The binder covers a patch of strands and adjoining loops on a ChrR-like cupin domain-containing protein from a Deltaproteobacteria bacterium, a surface where tyrosine, proline and isoleucine lie among aspartates and a lysine. The binder is an antibody Fv. All structures and binding outcomes here are inferred by computation, not measured.

Target: MIPYKRYGEKTNDLSWLPISKDNDCKYEVYLIKFDPGSSSNFHRHNGNEEFYVIDGELIDDDGKIFKTGDYVKFGKGSEHSSYSKIGCKLLVILYGGTNEILE

Starting Fv: VH: QVQLVQSGAEVKKPGSSVKVSCKASGYSFTNSMISWVRQAPGQGLEWMGRIVPINDSTNYAQKFQGRVTITADKSTSTAYMELSSLRSEDTAVYYCARESLSPDDPDDDGYWGQGTTVTVSS VL: QSVLTQPPSASGTPGQRVTISCSGSSSRIGLTGANWYQQLPGTAPKLLIYDNNKRARGVPDRFSGSKSGTSASLAISGLQSEDEADYYCAALDISRNVYVFGGGIKLTVL

Predicted starting complex, target first:
Amino acid sequence: MIPYKRYGEKTNDLSWLPISKDNDCKYEVYLIKFDPGSSSNFHRHNGNEEFYVIDGELIDDDGKIFKTGDYVKFGKGSEHSSYSKIGCKLLVILYGGTNEILE
Amino acid sequence: QVQLVQSGAEVKKPGSSVKVSCKASGYSFTNSMISWVRQAPGQGLEWMGRIVPINDSTNYAQKFQGRVTITADKSTSTAYMELSSLRSEDTAVYYCARESLSPDDPDDDGYWGQGTTVTVSS
Amino acid sequence: QSVLTQPPSASGTPGQRVTISCSGSSSRIGLTGANWYQQLPGTAPKLLIYDNNKRARGVPDRFSGSKSGTSASLAISGLQSEDEADYYCAALDISRNVYVFGGGIKLTVL
């Protein structure tokens, strides 16, 4: 796994492994690892995002908590950021558009 | 027994830097986060930033972004906070505080260093 | 960046119940739980309540916490003279991954 970028800059607390990408179908699959105490950037989905929580816990900025074994879907137009105190690993599937980084 | 012991008081001139140490003992240093909090005379508590020693990642309050650097030395179980370009309003007591990454230990967030007084005067 | 707002002071008499409030500026602060700290004069802060309503070790059960929406409350029943102190709420703002203290409230026991 390699460092993930937050707001265009490399991080020490997020890492990812690209698995599959298809530019014609606008489809991407990757693993992402949140180290303890890390967060994702605030972003908007221009397509669909789905993820499976492989390990650990993640809290969304609307207060929903996702735990090991949960499957989560965010539709087009949703906006959020996430935080993991104990760390987590996710299998992420993006399709129908890419995420847009917000401020 | 969990203990956070800070370096001694300092007197500094405006424009200089100060580096305060916080030595941890009695727990696994990499199984926690260390925050730095300051309190000016007669004022409230002000969170400055935090480090996660296992991977050295940091987060800083916007007010201190660009002036504060928090580091950790895993070999000595010591966290450091360095504040640069000091001004008289940086005169305060500086505390380190621990937050555990273990969800089963509710008392881990209750451990603070004794405080380090930093006085900035010409 | 999110702000936690507390009134500057409160007072009570021994034996009374006092409630101290803390209001968040957005829905994104305190989602991982609000904490409460007591600071006696000349000492480091002490954790009283974590995760909204859980008492830290050694804290008497006359201290209780609660949270509703973006607001948190600390209640002290059976008020005692040693409860005269400064009280701070604090919470994580997960959108910026930064911790925030309220401005603090001075409790006077008359």

Binder residues carry H: or L: for the heavy or light chain, and target residues have no prefix. Numbering runs sequentially along each chain. Each candidate is built on and compared with the template, the best design so far.

Candidate 1, H:R50->Y with L:L92->I and L:I94->V — predicted call: worse. In the template, H:R50 in CDR-H2 hydrogen-bonds to the G37 backbone, while both CDR-L3 residues rest on Y83. The candidate has no reliable pose. Losing the arginine's bond may matter, but the mutations cannot be separated.

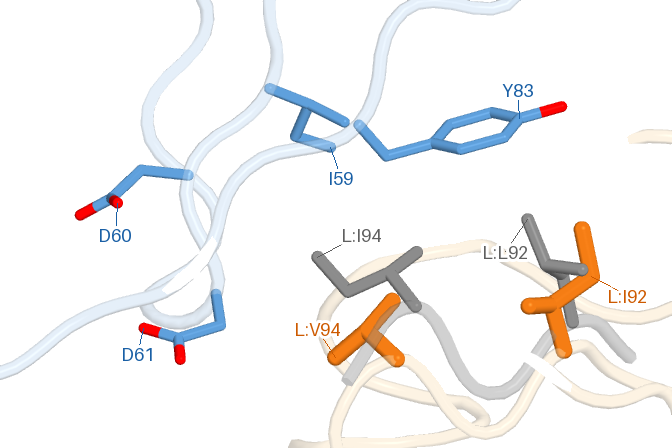
L:I94->V and L:L92->I overlaid on the template's pose near I59, D61 and Y83, with old side chains gray, new ones orange and target residues blue. In every panel, a dashed line is a polar contact in that particular model; the text goes by what most predictions agree on, which may be fewer bonds.

Candidate 2, the H:N55->L and H:S57->T variant, is predicted to engage the target far less strongly than the template does. These CDR-H2 residues originally hydrogen-bond to D35 and touch D13, respectively. No dependable pose emerges, possibly because leucine offers the aspartate no polar partner.

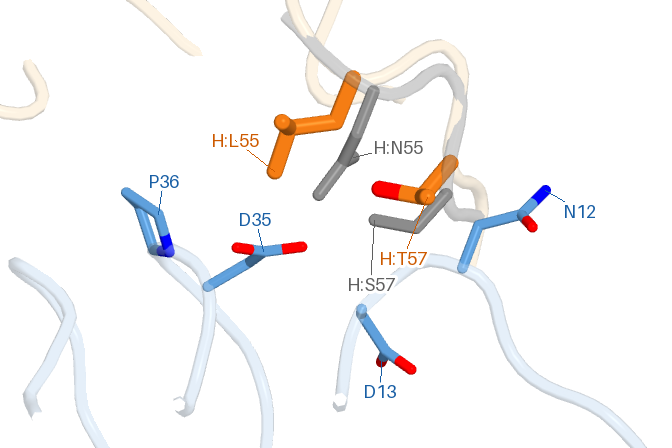
H:N55->L and H:S57->T near D13, D35 and P36.

Status of candidate 3, H:V52->W with H:L101->F: predicted affinity sharply diminished versus the template. H:V52 in CDR-H2 only grazes P36, while H:L101 in CDR-H3 sits against it. Two larger aromatics may crowd the proline, though their placement is uncertain.

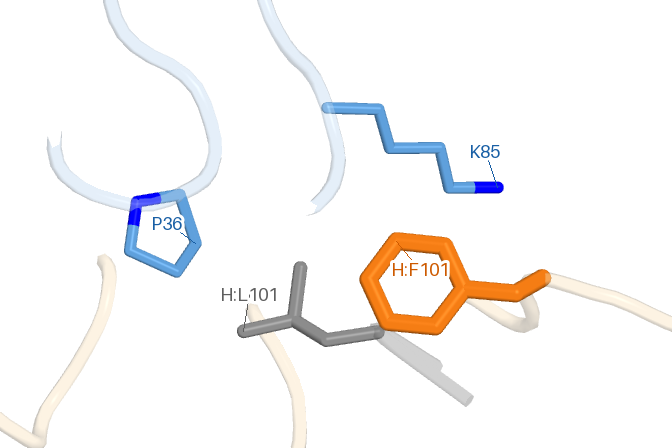
H:L101->F overlaid on the template's pose beside P36 and K85.

Against the target, candidate 4, with H:N55->L, L:R96->H and L:N97->S, makes for a much worse predicted binder. In CDR-L3, L:R96 brushes E103, while L:N97 bonds to the G37 backbone and touches S39 and Y83. The new contacts are unresolved. Serine may fall short of G37, and leucine again cannot hydrogen-bond to D35.

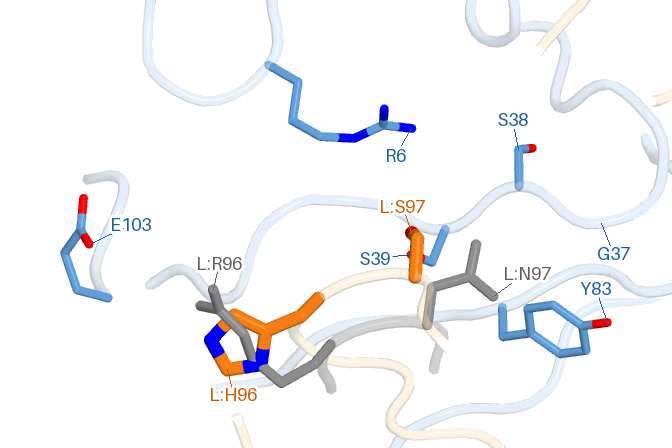
L:N97->S and L:R96->H near G37, S39, Y83 and E103.

Predicted binding after H:L101->I, L:R28->Q and L:L92->D, candidate 5: greatly reduced. The leucines originally cover P36 and Y83, and L:R28 in CDR-L1 forms a salt bridge with D61. Without a trustworthy pose, one guess is that removing a positive charge and adding a negative one suits this acidic area poorly.

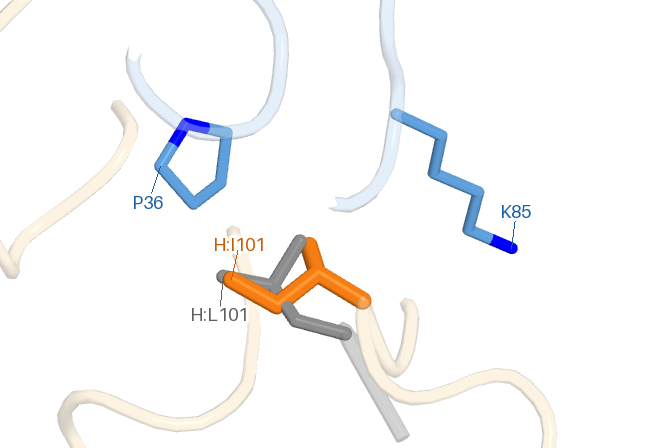
H:L101->I overlaid on the template's pose near P36 and K85.

Candidate 6 carries H:N55->F, H:D109->N and L:I94->V, and its computed affinity is flagged far down. The original residues bond to D35, skim K85 from CDR-H3, and contact D61 and Y83, respectively. The complex is not confidently placed, but a bulky nonpolar ring beside D35 is a plausible liability.

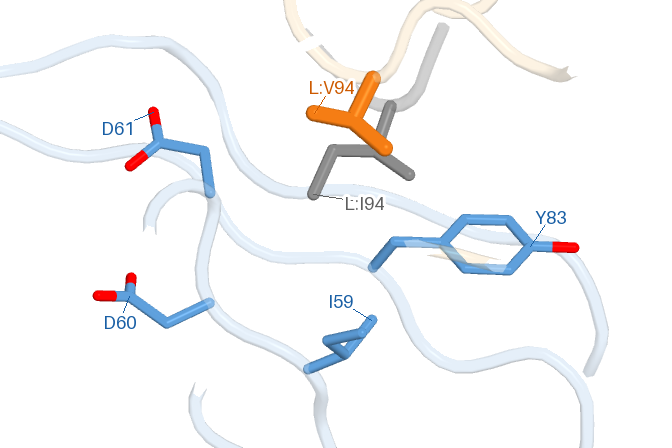
L:I94->V overlaid on the template's pose near D61 and Y83.

Candidate 7, L:L31->V with L:I94->W — predicted call: far worse. L:L31 in CDR-L1 lies against D61 and G63, and L:I94 against D61 and Y83. Shrinking one and enlarging the other may spoil their shared fit, although no firm pose confirms this.

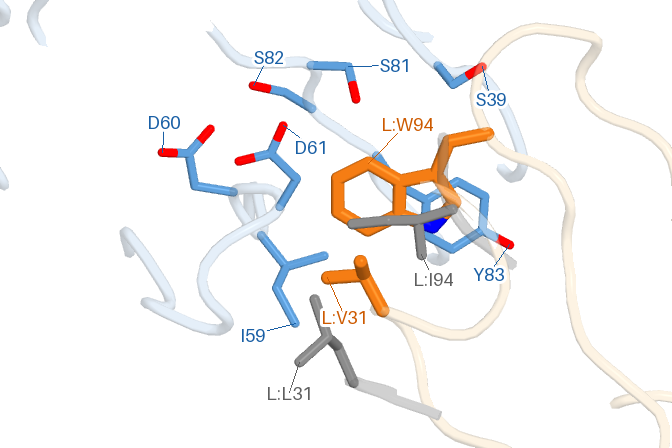
L:I94->W and L:L31->V near S39, D61 and Y83.

Candidate 8, the H:E99->R, L:R28->V and L:R96->L variant, is expected to engage the target far less strongly than the template does. It gives up the charge pairing of H:E99 in CDR-H3 with K85 and of L:R28 with D61, and alters a marginal E103 contact. Its geometry is unsettled, but arginine facing K85 would probably be repelled.

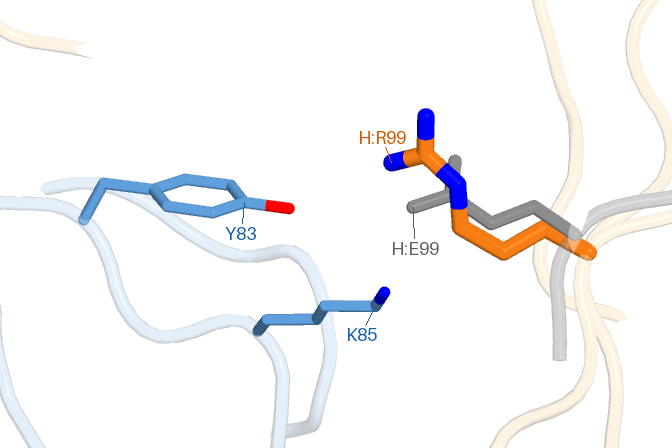
H:E99->R overlaid on the template's pose beside Y83 and K85.

Status of candidate 9, H:N55->T with L:D93->Y: predicted affinity improved over the template. Threonine rests against D35 in place of the asparagine's hydrogen bond, so that bond appears dispensable here. Neither aspartate nor tyrosine at L:93 in CDR-L3 contacts the target consistently. Its neighbor L:I94, however, gains a backbone hydrogen bond to S39 and packing against S81 and S82, while H:S57 leaves D13 and L:R28 loses D61, salt bridge included. CDR-L3 may be seated better, but neither mutation can take sole credit. Both enter the template.

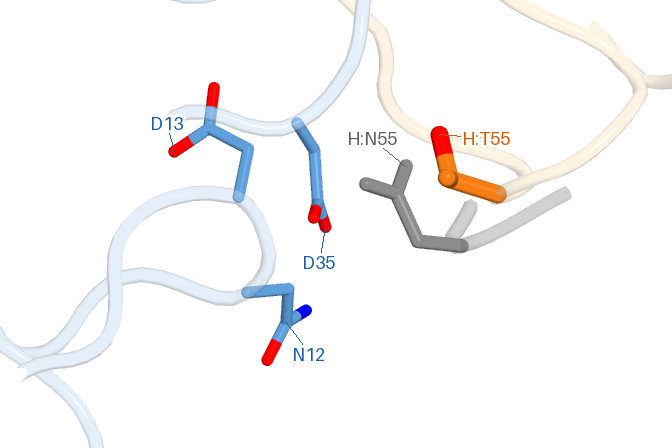
H:N55->T beside N12, D13 and D35.

Against the target, candidate 10, with H:R50->L, H:P103->Y and L:T32->R, makes for a much poorer predicted binder. In the new template, H:R50 bonds to G37, H:P103 in CDR-H3 just reaches I86, and L:T32 in CDR-L1 meets D61 and G63. No convincing pose results. Leucine cannot supply the G37 bond, and arginine may be too long for L:32 despite the nearby acids.

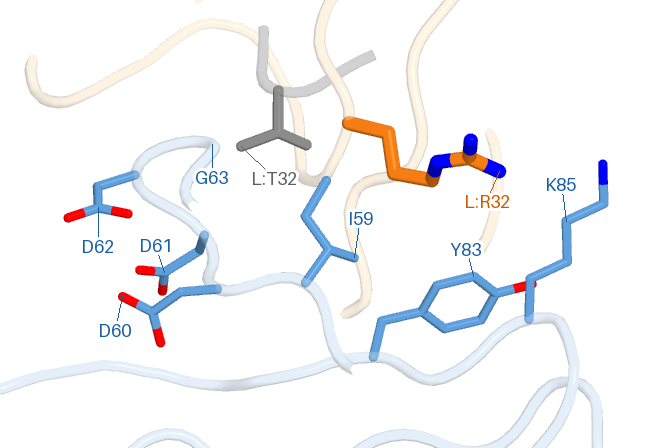
L:T32->R overlaid on the template's pose near I59, D61, G63 and Y83.

Modelled binding after H:S100->R, L:R28->W and L:I94->P, candidate 11: greatly reduced. In the template, the H:S100 backbone in CDR-H3 bonds to K85, L:R28 now touches F42, and the L:I94 backbone bonds to S39. Proline lacks an amide hydrogen and restricts the backbone, so it could disrupt the S39 contact, though the new arrangement is undetermined.

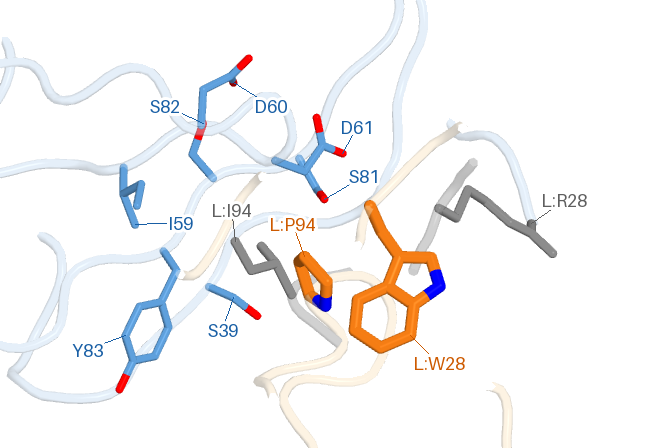
L:I94->P and L:R28->W overlaid on the template's pose, with S39, D61 and Y83.

Candidate 12 carries H:M33->D, H:V52->Y and L:I94->F, and its computed affinity is flagged steeply down. H:M33 in CDR-H1 originally leans on K85, H:V52 grazes P36, and L:I94 fits against D61 and S81 through Y83. Aspartate could in principle pair with K85, but no credible pose appears. As in candidates 3 and 7, aromatics at H:52 or L:94 may be too large.

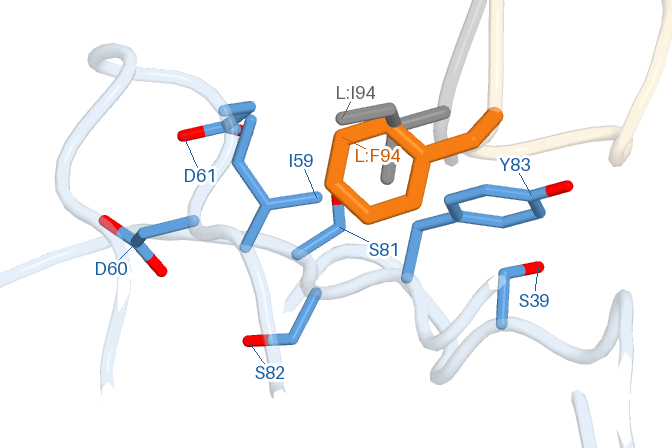
L:I94->F overlaid on the template's pose near D61, S81, S82 and Y83.

Candidate 13, H:P103->Y with L:T32->I and L:I94->V — predicted call: better. Tyrosine packs against I86, which proline hardly reaches. Isoleucine at L:32 keeps D61 and trades G63 for I59 and Y83, while valine preserves the L:94 contacts. Elsewhere, H:L101 loses K85, and L:S95 and L:R96 lose Y7. Added hydrophobic packing plausibly outweighs these losses. H:P103->Y and L:I94->V also occur in losing candidates, so a failed combination does not rule out each of its members. All three mutations enter the template.

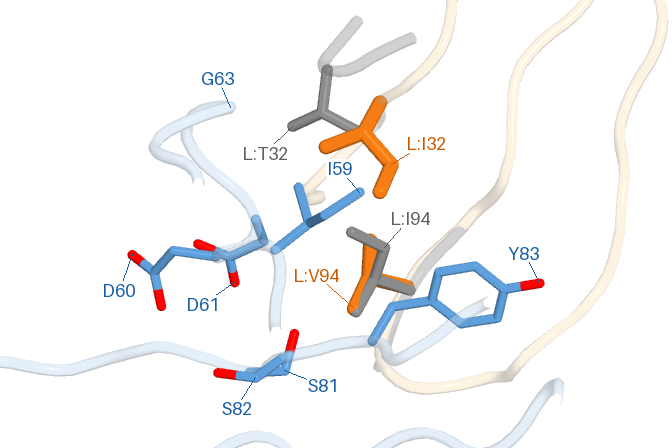
L:I94->V and L:T32->I near I59, D61, G63 and Y83.

Candidate 14, the L:R28->N and L:V94->Q variant, is predicted to engage the target much less strongly than the template does. L:R28 now forms a salt bridge with E79, which neutral asparagine cannot replace. Glutamine may also be too long and polar for the valine's place against D61 and S81 through Y83. The pose is too uncertain to tell which matters more.

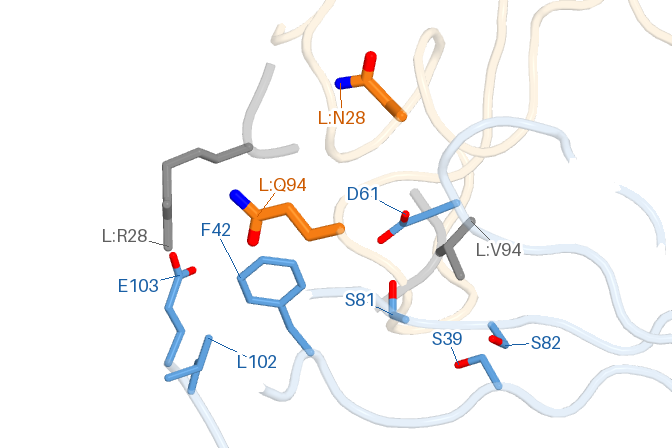
L:V94->Q and L:R28->N overlaid on the template's pose near S39, F42, D61 and Y83.

Status of candidate 15, H:E99->M with L:I32->Y and L:S95->G: predicted affinity heavily diminished versus the template. The replaced residues pair with K85, cover I59, D61 and Y83, and touch F42, respectively. With no secure pose, lost charge, excess bulk and a looser CDR-L3 all remain possible causes.

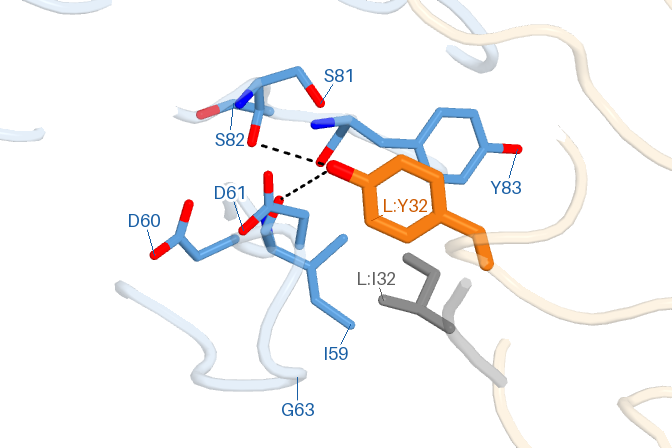
L:I32->Y near I59, D61 and Y83.

Candidate 16 carries H:E99->Q, H:Y103->W and L:G30->A, and its computed affinity is flagged far down. Glutamine loses the K85 salt bridge and finds no lasting partner. Tryptophan leaves I86 and only brushes E57. Alanine in CDR-L1 turns a glancing contact with D61 into packing, apparently too little to compensate.

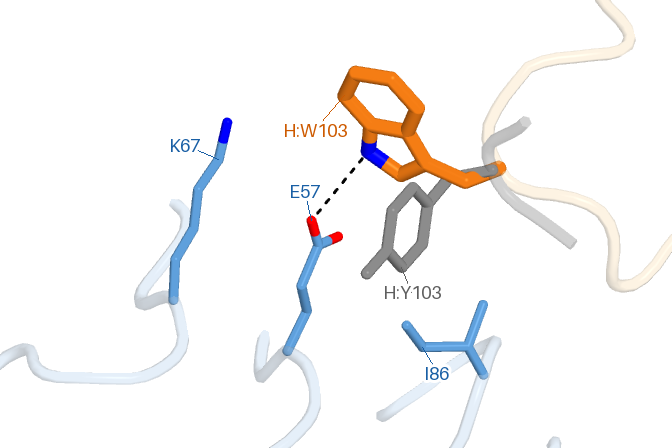
H:Y103->W near E57, K67 and I86.

The best design overall is candidate 13, which carries H:N55->T, H:P103->Y, L:T32->I, L:D93->Y and L:I94->V. It is predicted to bind far better than the starting Fv, with moderate confidence in the modelled interface.

Final Fv: VH: QVQLVQSGAEVKKPGSSVKVSCKASGYSFTNSMISWVRQAPGQGLEWMGRIVPITDSTNYAQKFQGRVTITADKSTSTAYMELSSLRSEDTAVYYCARESLSYDDPDDDGYWGQGTTVTVSS VL: QSVLTQPPSASGTPGQRVTISCSGSSSRIGLIGANWYQQLPGTAPKLLIYDNNKRARGVPDRFSGSKSGTSASLAISGLQSEDEADYYCAALYVSRNVYVFGGGIKLTVL

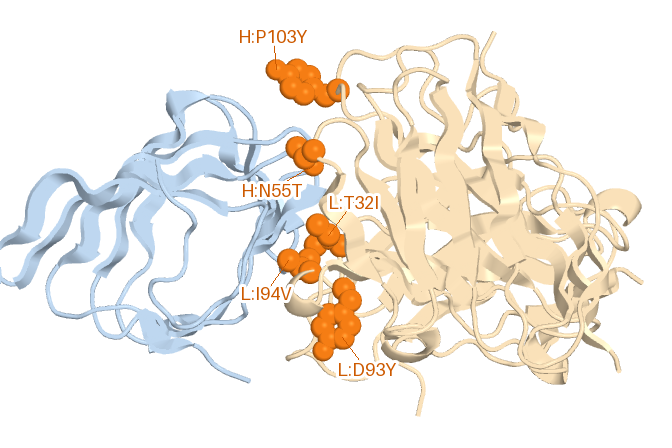
The whole final complex, with the target pale blue, the binder pale orange and side chains that differ from the start as orange spheres.

For this target, the predictions favor compact aliphatic side chains around Y83, supplied by L:I32, L:L92 and L:V94, with H:L101 on P36 and H:Y103 on I86. They favor complementary charges, with H:E99 and H:D108 at K85 and L:R28 at E79. Hydrogen bonds complete the interface, from H:R50 and L:N97 to the G37 backbone and from the H:S100 and L:V94 backbones to K85 and S39. A small polar threonine beside D35 is favored together with tyrosine at L:93.

Because every mutation is tested in company, the warnings apply to combinations. The predictions disfavor those that remove the charge at H:50, H:99 or L:28, put leucine or phenylalanine at H:55, place aromatics at H:52, L:32 or L:94, or bring proline or glutamine to L:94.